Nanobody variants against an Actinomycetota glutaredoxin

An aspartate stood out at this site on a glutaredoxin from Actinomycetota, placing a negative charge just beyond the leucine, threonine and valine of a helix face. Alongside that helix ran a beta strand.

Target sequence: MTGASPQPAGEPQLGATRVDITVVSTPACHYCADAELALTVIADRYPIHVRIVELESPEGLRLTARHRPAMSPLVLVNGQFFSAGRLPRKKLLAVLSTAIAEGTSSGDGSWVAS

Starting nanobody: QGQLVESGGGLVQPGGSLRLSCADAGSPGRFLSMAWYRQAPGKERELVARIYSDGRLLYADFVKGRFTISRDNAKSTLYLQMNSLKPEDTAMYYCARIAFTEGELETYWGQGTRVTVSA

The two are predicted to dock like this:
């Protein structure tokens, strides 16, 4: 019944730790749209899970109050502040490469302080 | 309701060509990426090629220049030009559209079109 579920390219290798990325986004936001597209590109090569949180939702308001980003989108990596405004792709890829390498080495997952 | 409709599959001799099409007529929204996947009997589904909304392309290693993915934005149609077909290319070919739905990155699948390459 569900055997037609495909595996997109870039599926995480067996045993790799998935990295959670949260984007607090709003519809009228150029940087938000740009970040969302960039993250689909990254998801093909890195084992990431991307979640979009509406800015005006209860969760979005809580995250904005906690992290106080200067502009949208607010991006969190494994729950930790990563960026606000234009997504710094090169920096993100470096963080992801480190996190995945540590995950495959059975790291404890406390790397998010980068 | 935002359905993907594949066509263009069929029976072809080794070395032949086929052009697959995928119409996205019921989903006028912006895609983030679209892709072709394939699944041979007894095997897991695998990526063949992907096109991102900004025009970047990704091909699986086994393609080796034989296939070309493209999209006609005016017609909302994804294509896969398949040349130099081999018996190992025999599979069901699926169109996929990747977009965020309710905050989650989701993949939407077509019904598939069958490609058979036999001597």
């Amino acid at each position: 019944m569900t055997g037609a579920s495909p595996q997109p390219a870039g599926e995480p290798q067996l045993g790799a730790t998935r990295v959670d990325i949260t984007v607090v986004s709003t519809p009228a936001c150029h940087y938000c749209a740009d970040a969302e597209l960039a993250l689909t590109v990254i998801a093909d090569r890195y084992p990431i899970h991307v979640r979009i949180v509406e800015l005006e939702s209860p969760e979005g308001l809580r995250l904005t109050a906690r992290h106080r980003p200067a502009m949208s989108p607010l991006v969190l990596v494994n729950g930790q502040f990563f960026s606000a405004g234009r997504l710094p792709r090169k920096k993100l890829l470096a963080v992801l490469s480190t996190a995945i390498a540590e995950g495959t080495s059975s790291g404890d997952g406390s790397w998010v302080a980068s | 309701q935002g359905q993907l409709v594949e066509s263009g599959g069929g029976l072809v001799q080794p070395g032949g060509s086929l052009r697959l099409s995928c119409a996205d007529a019921g989903s006028p929204g912006r895609f983030l990426s679209m892709a072709w996947y394939r699944q041979a009997p007894g095997k897991e589904r695998e990526l063949v090629a992907r096109i991102y909304s900004d025009g970047r392309l990704l091909y699986a290693d086994f393609v080796k220049g034989r296939f070309t993915i493209s999209r006609d934005n005016a017609k909302s149609t994804l294509y896969l030009q398949m040349n130099s077909l081999k018996p190992e290319d025999t599979a069901m070919y699926y169109c996929a559209r990747i977009a965020f739905t309710e905050g989650e990155l989701e993949t939407y699948w077509g019904q598939g079109t069958r490609v058979t390459v036999s001597a």

The structures and binding outcomes described here were all predicted, with no affinity measurements behind them. Residues were numbered sequentially along each chain, not by an antibody scheme.

At the start, the nanobody's CDR1 and CDR2 loops met the target helix from L37 to D44, while CDR3 reached the target strand from H49 to I52. Each design carried mutations in the nanobody and was ranked against the parent, meaning the best design up to that point.

The first design was S53H/L105F. In the parent, S53 of CDR2 grazed target L37, and L105 of CDR3 rested on target T40. Predicted binding was weaker. No reliable binding pose emerged, perhaps because one or both rings were too bulky to fit against the helix.

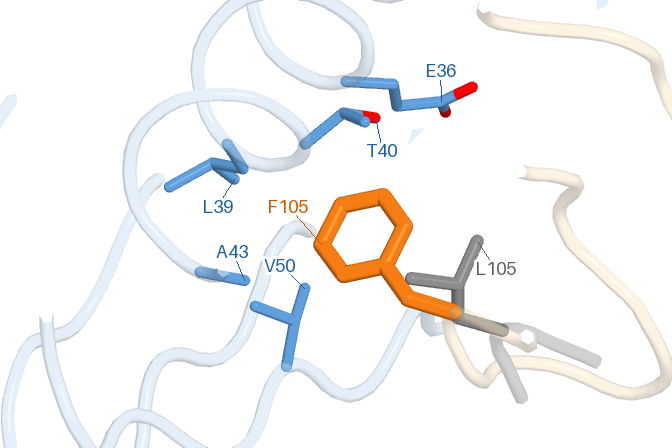
L105F, with the old side chain in gray, the new one in orange and target residues, including L39, T40 and V50, in blue. Here and below, any dashes link polar atoms that lie close in one sampled model; only those that persist from model to model count as bonds in the text.

L32H/G103V changed a CDR1 leucine lying against target L37 and T40, and a CDR3 glycine whose backbone hydrogen-bonded to that of target I52. The pair was predicted to diminish binding, and the nanobody's placement became uncertain. Histidine may have been too polar for the helix face, or valine may have restricted a backbone shape open to glycine.

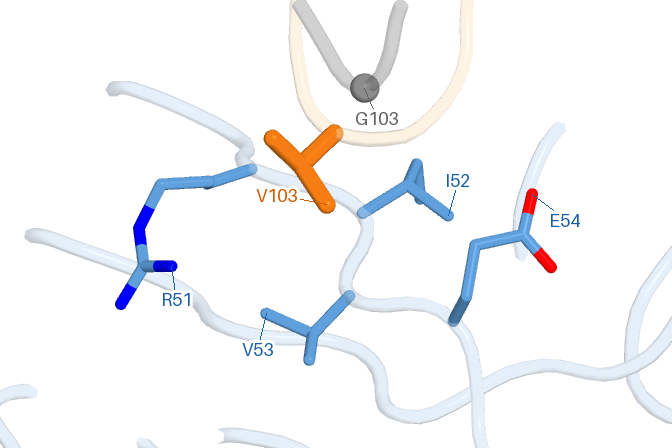
G103V laid onto the parent's pose, near target R51, I52 and V53.

In P28G/F100I, the CDR1 proline had made no lasting contact, while the CDR3 phenylalanine had touched target E36, V50 and I52. Predicted binding was about the same, and the parent was kept. The pose shifted, with I100 reaching target E36 and I52 but not V50, which suggested that an aromatic ring was not essential here.

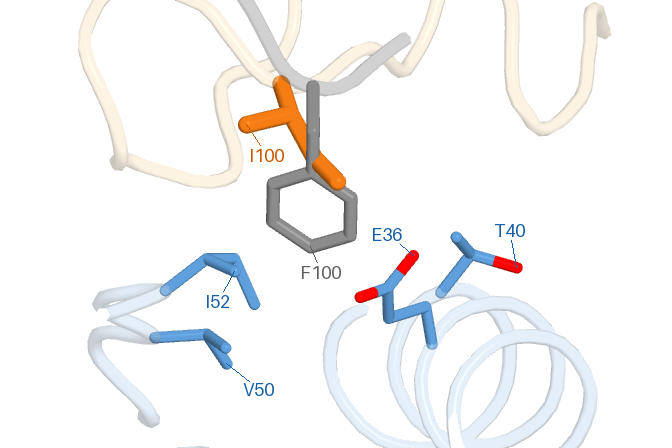
F100I beside target E36, V50 and I52.

R50H/D54L altered CDR2, where R50 had formed a salt bridge with target D44 and D54 had leaned on target L37. Modelled binding weakened, with no dependable pose. Histidine is shorter than arginine and mostly uncharged, so loss of the salt bridge was a plausible cause, though D54L could have contributed.

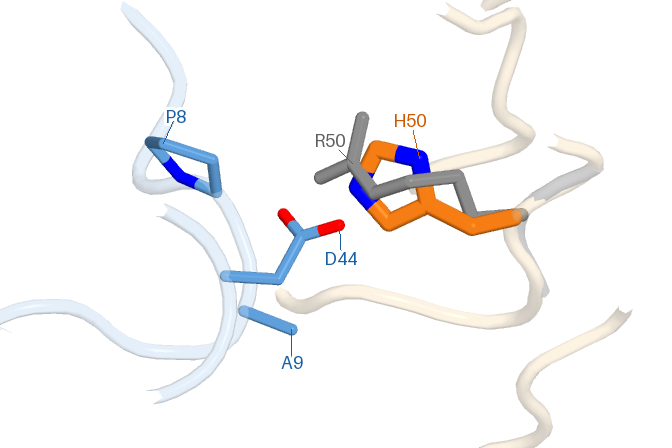
R50H superimposed on the parent's pose, with target P8, A9 and D44.

D54K/L58F replaced that same aspartate next to target L37, along with a CDR2 leucine that skimmed target D44. This design also bound more weakly in the prediction. Its position was unresolved, and the old contacts did not explain the loss.

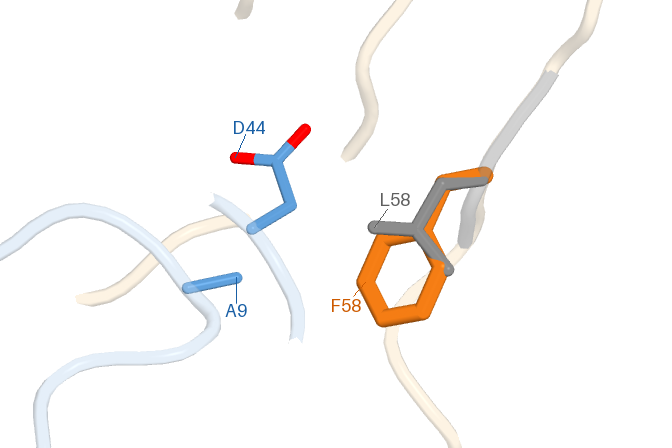
L58F placed on the parent's pose, near target A9 and D44.

R56W/E104F put aromatic rings in place of a CDR2 arginine that brushed target V41 and a CDR3 glutamate hydrogen-bonded to target H49. Predicted binding fell, and no convincing complex formed. The lost hydrogen bond or the bulk of either ring might have been responsible.

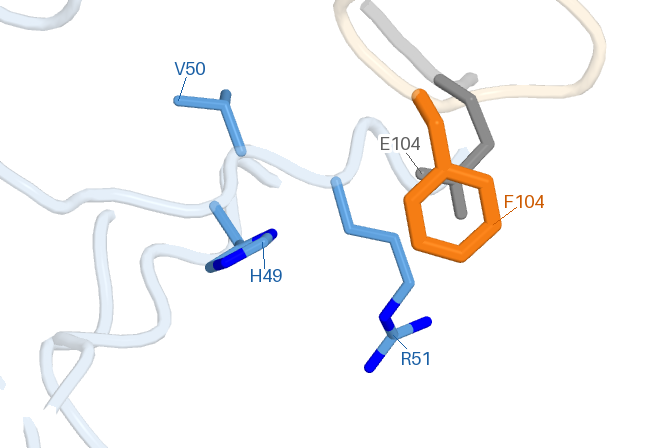
E104F alongside target H49, V50 and R51.

With L32Y/F100Y, tyrosines replaced the leucine on target L37 and T40 and the phenylalanine on target E36, V50 and I52. The result was weaker predicted binding and an uncertain pose. Either position may have lacked room, or a hydrogen-bonding partner, for tyrosine's hydroxyl.

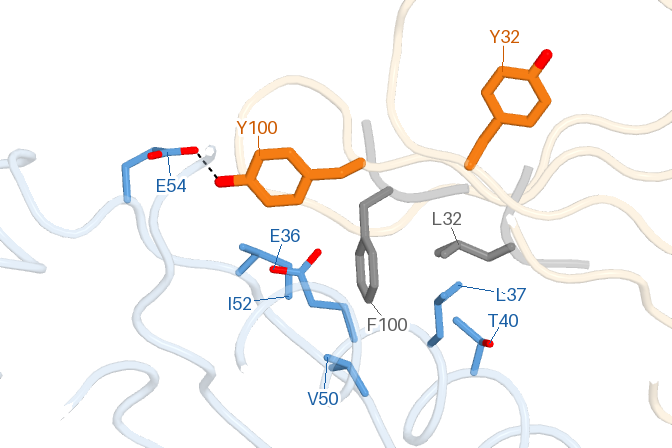
L32Y and F100Y among target E36, L37, T40, V50 and I52.

G103L/L105P changed the glycine bonded to the backbone of target I52 and the leucine against target T40. It was predicted to diminish binding, and the nanobody could not be placed reliably. Removing a glycine and adding a proline both restrict a backbone, so CDR3 may have been unable to follow the target strand.

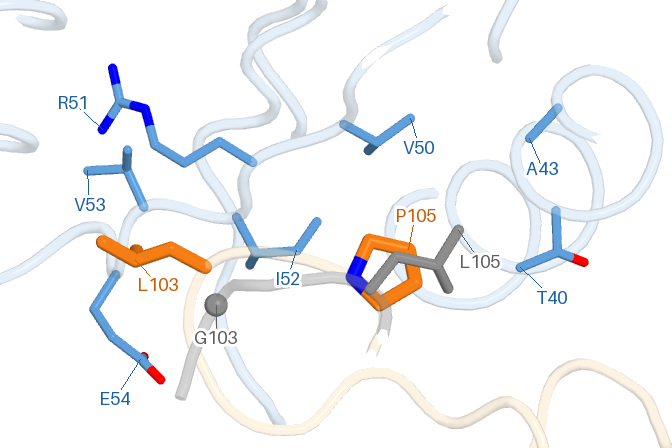
G103L and L105P laid onto the parent's pose, with target T40, V50 and I52.

E104I/L105M exchanged the glutamate hydrogen-bonded to target H49 and, again, the leucine on target T40. Predicted binding was much stronger, and this design became the parent. In a shifted pose, I104 lay against target H49 and R51, while M105 contacted target L39, T40 and V50 and made a backbone hydrogen bond with V50. Flexible, unbranched methionine probably fitted between helix and strand, letting the backbones pair further, while isoleucine could cover nonpolar parts of the histidine and arginine. Neither mutation was tested alone.

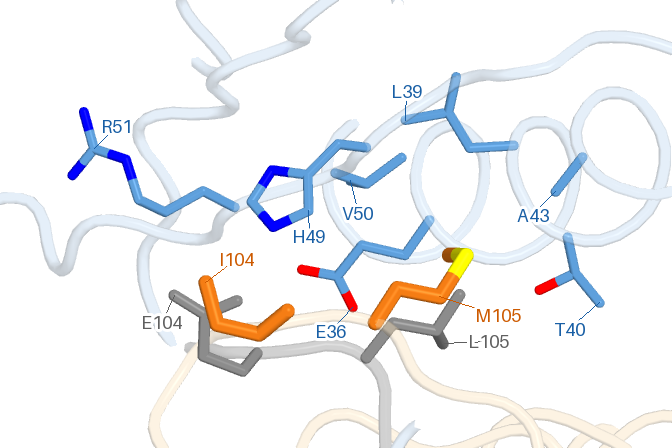
E104I and L105M with target L39, T40, H49, V50 and R51.

S53L/F100L placed leucines where serine had grazed target L37 and phenylalanine had met target E36, V50 and I52. Against the new parent, predicted binding was weaker. The pose moved, L53 still only brushed target L37, and L100 kept just target I52. Leucine's shape may have suited position 100 poorly, but a cost from S53L could not be excluded.

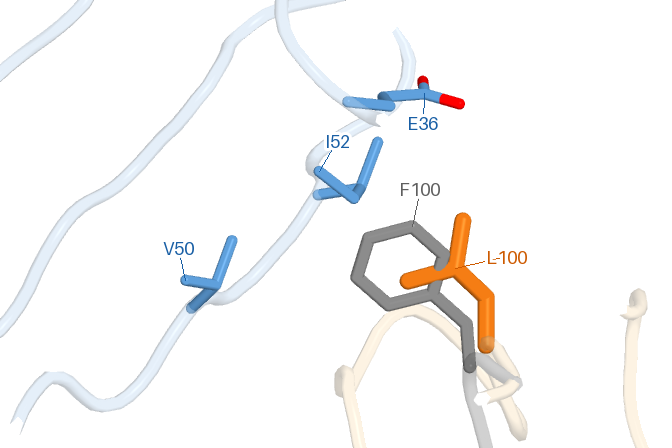
F100L near target E36, V50 and I52.

R30Y/G103Y replaced a CDR1 arginine salt-bridged to target E36 and the glycine paired with target I52. Predicted binding dropped sharply, leaving no trustworthy pose. Tyrosine could not preserve the charge pair, and the result also fitted the idea that position 103 had little tolerance for a side chain.

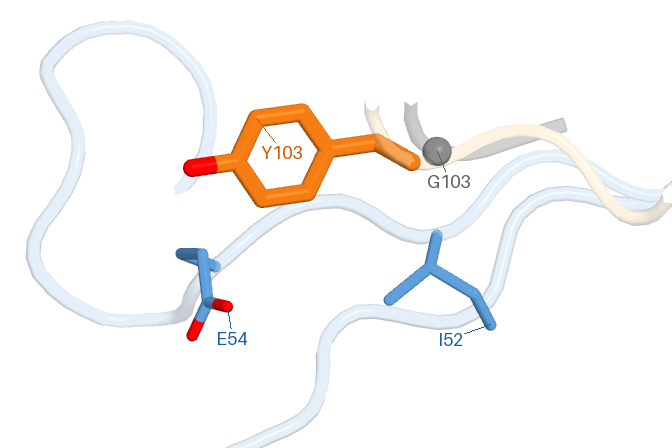
G103Y beside target I52 and E54.

In R56I/I104H, the arginine had lightly touched target L37, and the isoleucine had covered target H49 and R51. The design was predicted to bind far more weakly, and its placement was unclear. Histidine may have been a poor partner for those two target side chains, being more polar than isoleucine, although the missing arginine could also have mattered.

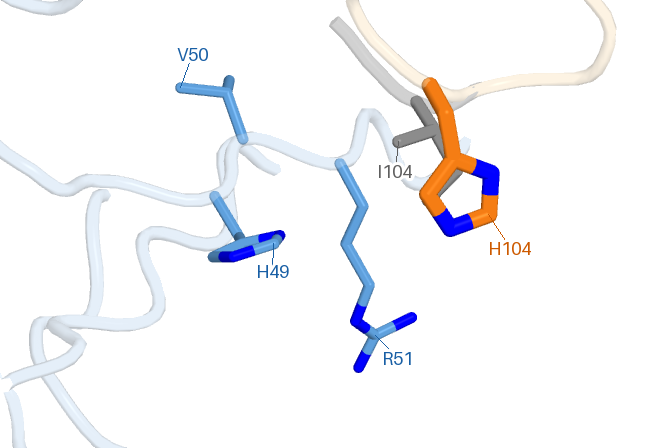
I104H next to target H49, V50 and R51.

I104T/M105R changed that isoleucine on target H49 and R51 together with the methionine seated against target L39, T40 and V50. Much weaker predicted binding followed, without a dependable pose. A hydroxyl at one position and a charge at the other probably undermined the nonpolar packing along the strand.

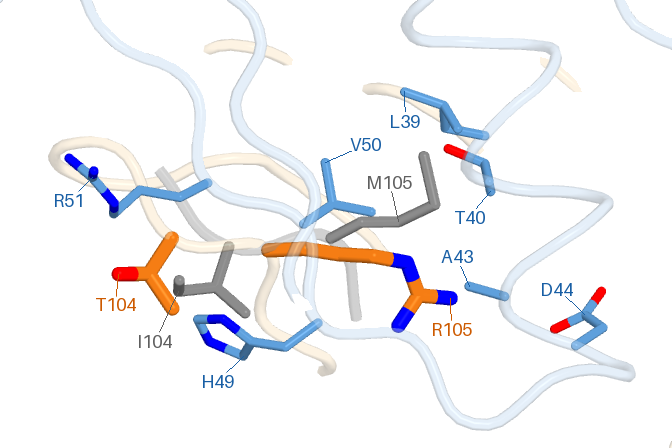
I104T and M105R with target L39, T40, H49, V50 and R51.

M105S/T107V shortened the same methionine between helix and strand, and replaced a CDR3 threonine that had a backbone hydrogen bond to target S5. These mutations were predicted to diminish binding greatly. No pose was well supported. Serine was probably too small to fill the methionine's space, while the effect of valine remained unknown.

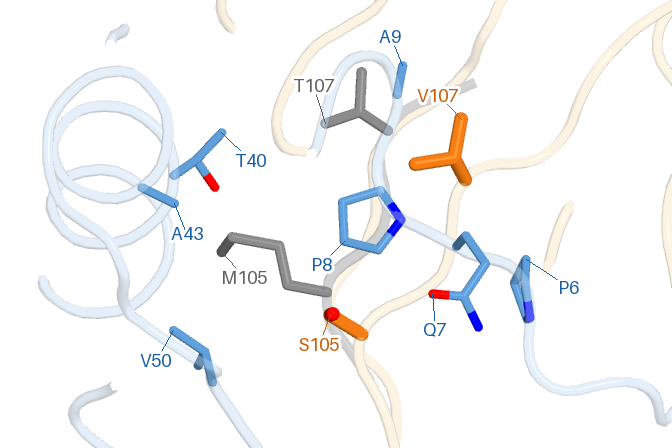
M105S and T107V near target P6, Q7, P8, T40 and V50.

Y52F/F100I removed the hydroxyl from a CDR2 tyrosine resting on target L37 and V41, and swapped the phenylalanine on target E36, V50 and I52. The pair was predicted to boost binding greatly, and both mutations were carried forward in a new parent. F52 kept the tyrosine's contacts, and I100 touched only target I52. As the pose shifted, nanobody L32 gained target E36 and nanobody L58 gained target V41, though nanobody D54 came near the like charge of target D34.

The tyrosine's original hydrogen bond to target D44 had already gone before this change, so a wholly nonpolar ring may have suited the helix better. F100I had made little difference alongside P28G, but that was in another parent, so the gain could not be assigned to Y52F alone. The contacts did not distinguish I100 from the earlier L100.

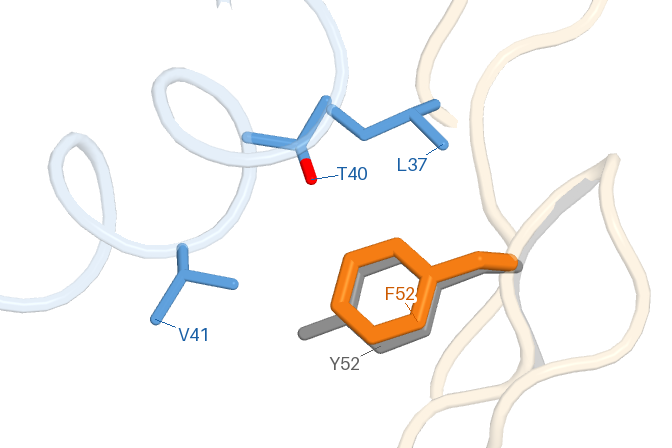
Y52F against target L37, T40 and V41.

L32M/R50N altered the leucine spanning target E36, L37 and T40 and the arginine salt-bridged to target D44. Computed binding was far weaker. The nanobody shifted, M32 had no persistent contact, and N50 lay against target L37 instead. Losing both the packing and the charge pair probably loosened the hold on the helix.

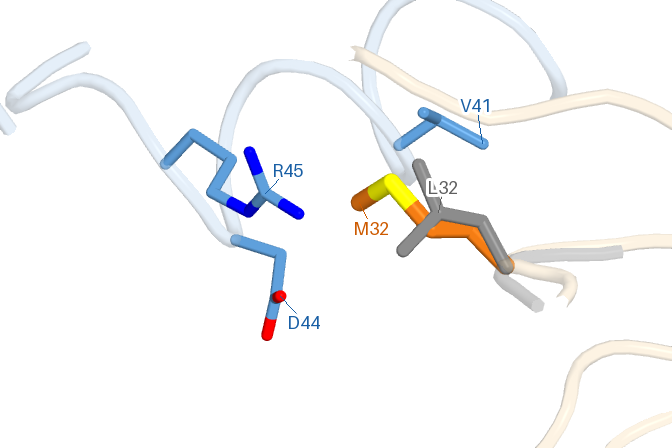
L32M, with the parent laid onto the new pose, near target V41, D44 and R45.

P28G/M105R combined a change at the noncontacting proline with one at the methionine on target L39, T40 and V50. Predicted binding declined steeply. R105 retained the contact and backbone hydrogen bond with target V50 but lost target L39 and T40, and nanobody L32 lost target E36. Since P28G had been tolerated earlier, arginine was the likelier cause, suggesting that backbone pairing needed a nonpolar side chain to support it.

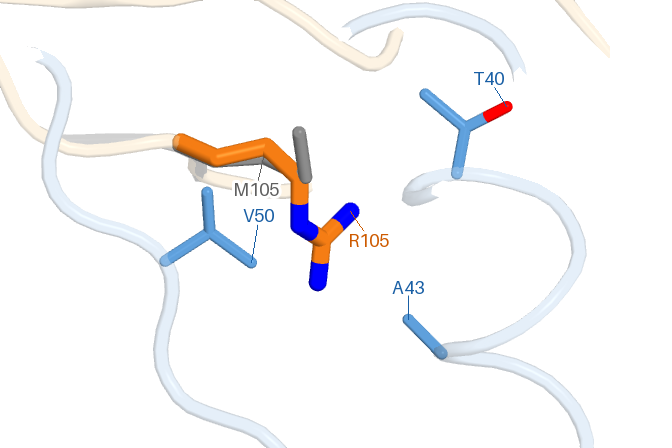
M105R, with the parent laid onto the new pose, beside target T40, A43 and V50.

The highest-ranked design was Y52F/F100I/E104I/L105M, with a confidently modelled interface and much stronger predicted binding than the start.

Final nanobody: QGQLVESGGGLVQPGGSLRLSCADAGSPGRFLSMAWYRQAPGKERELVARIFSDGRLLYADFVKGRFTISRDNAKSTLYLQMNSLKPEDTAMYYCARIAITEGIMETYWGQGTRVTVSA

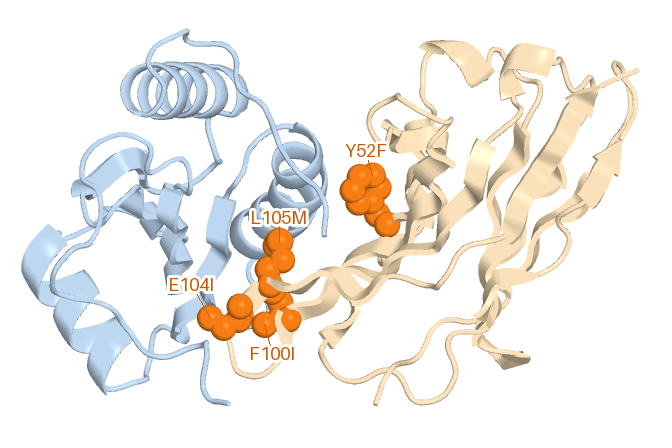
The whole final complex, with the target in pale blue, the nanobody in pale orange and side chains that differ from the start as orange spheres.

Along the target strand, the predictions favored backbone pairing supported by nonpolar side chains. Nanobody G103 paired with target I52, and nanobody M105 paired with target V50 while reaching target L39 and T40. Isoleucines at nanobody positions 100 and 104 covered target I52 and target H49 and R51, respectively. On the helix, they favored nonpolar nanobody residues (L32, F52, L58 and I98) over target L37, T40 and V41. Around that patch, nanobody R30, R50 and R56 formed salt bridges with target E36, D44 and D34, in that order, and nanobody S33 and Y37 hydrogen-bonded to target T40 and D44.

Because mutations always came in pairs, the cautions for single positions remained inferences. The predictions disfavored designs that replaced the nanobody's G103, L32, S53 or D54, or removed any of those arginines. They also went against phenylalanine, histidine or threonine at position 104, and against a charged, small, aromatic or proline residue at position 105, where methionine gave the best modelled fit between helix and strand.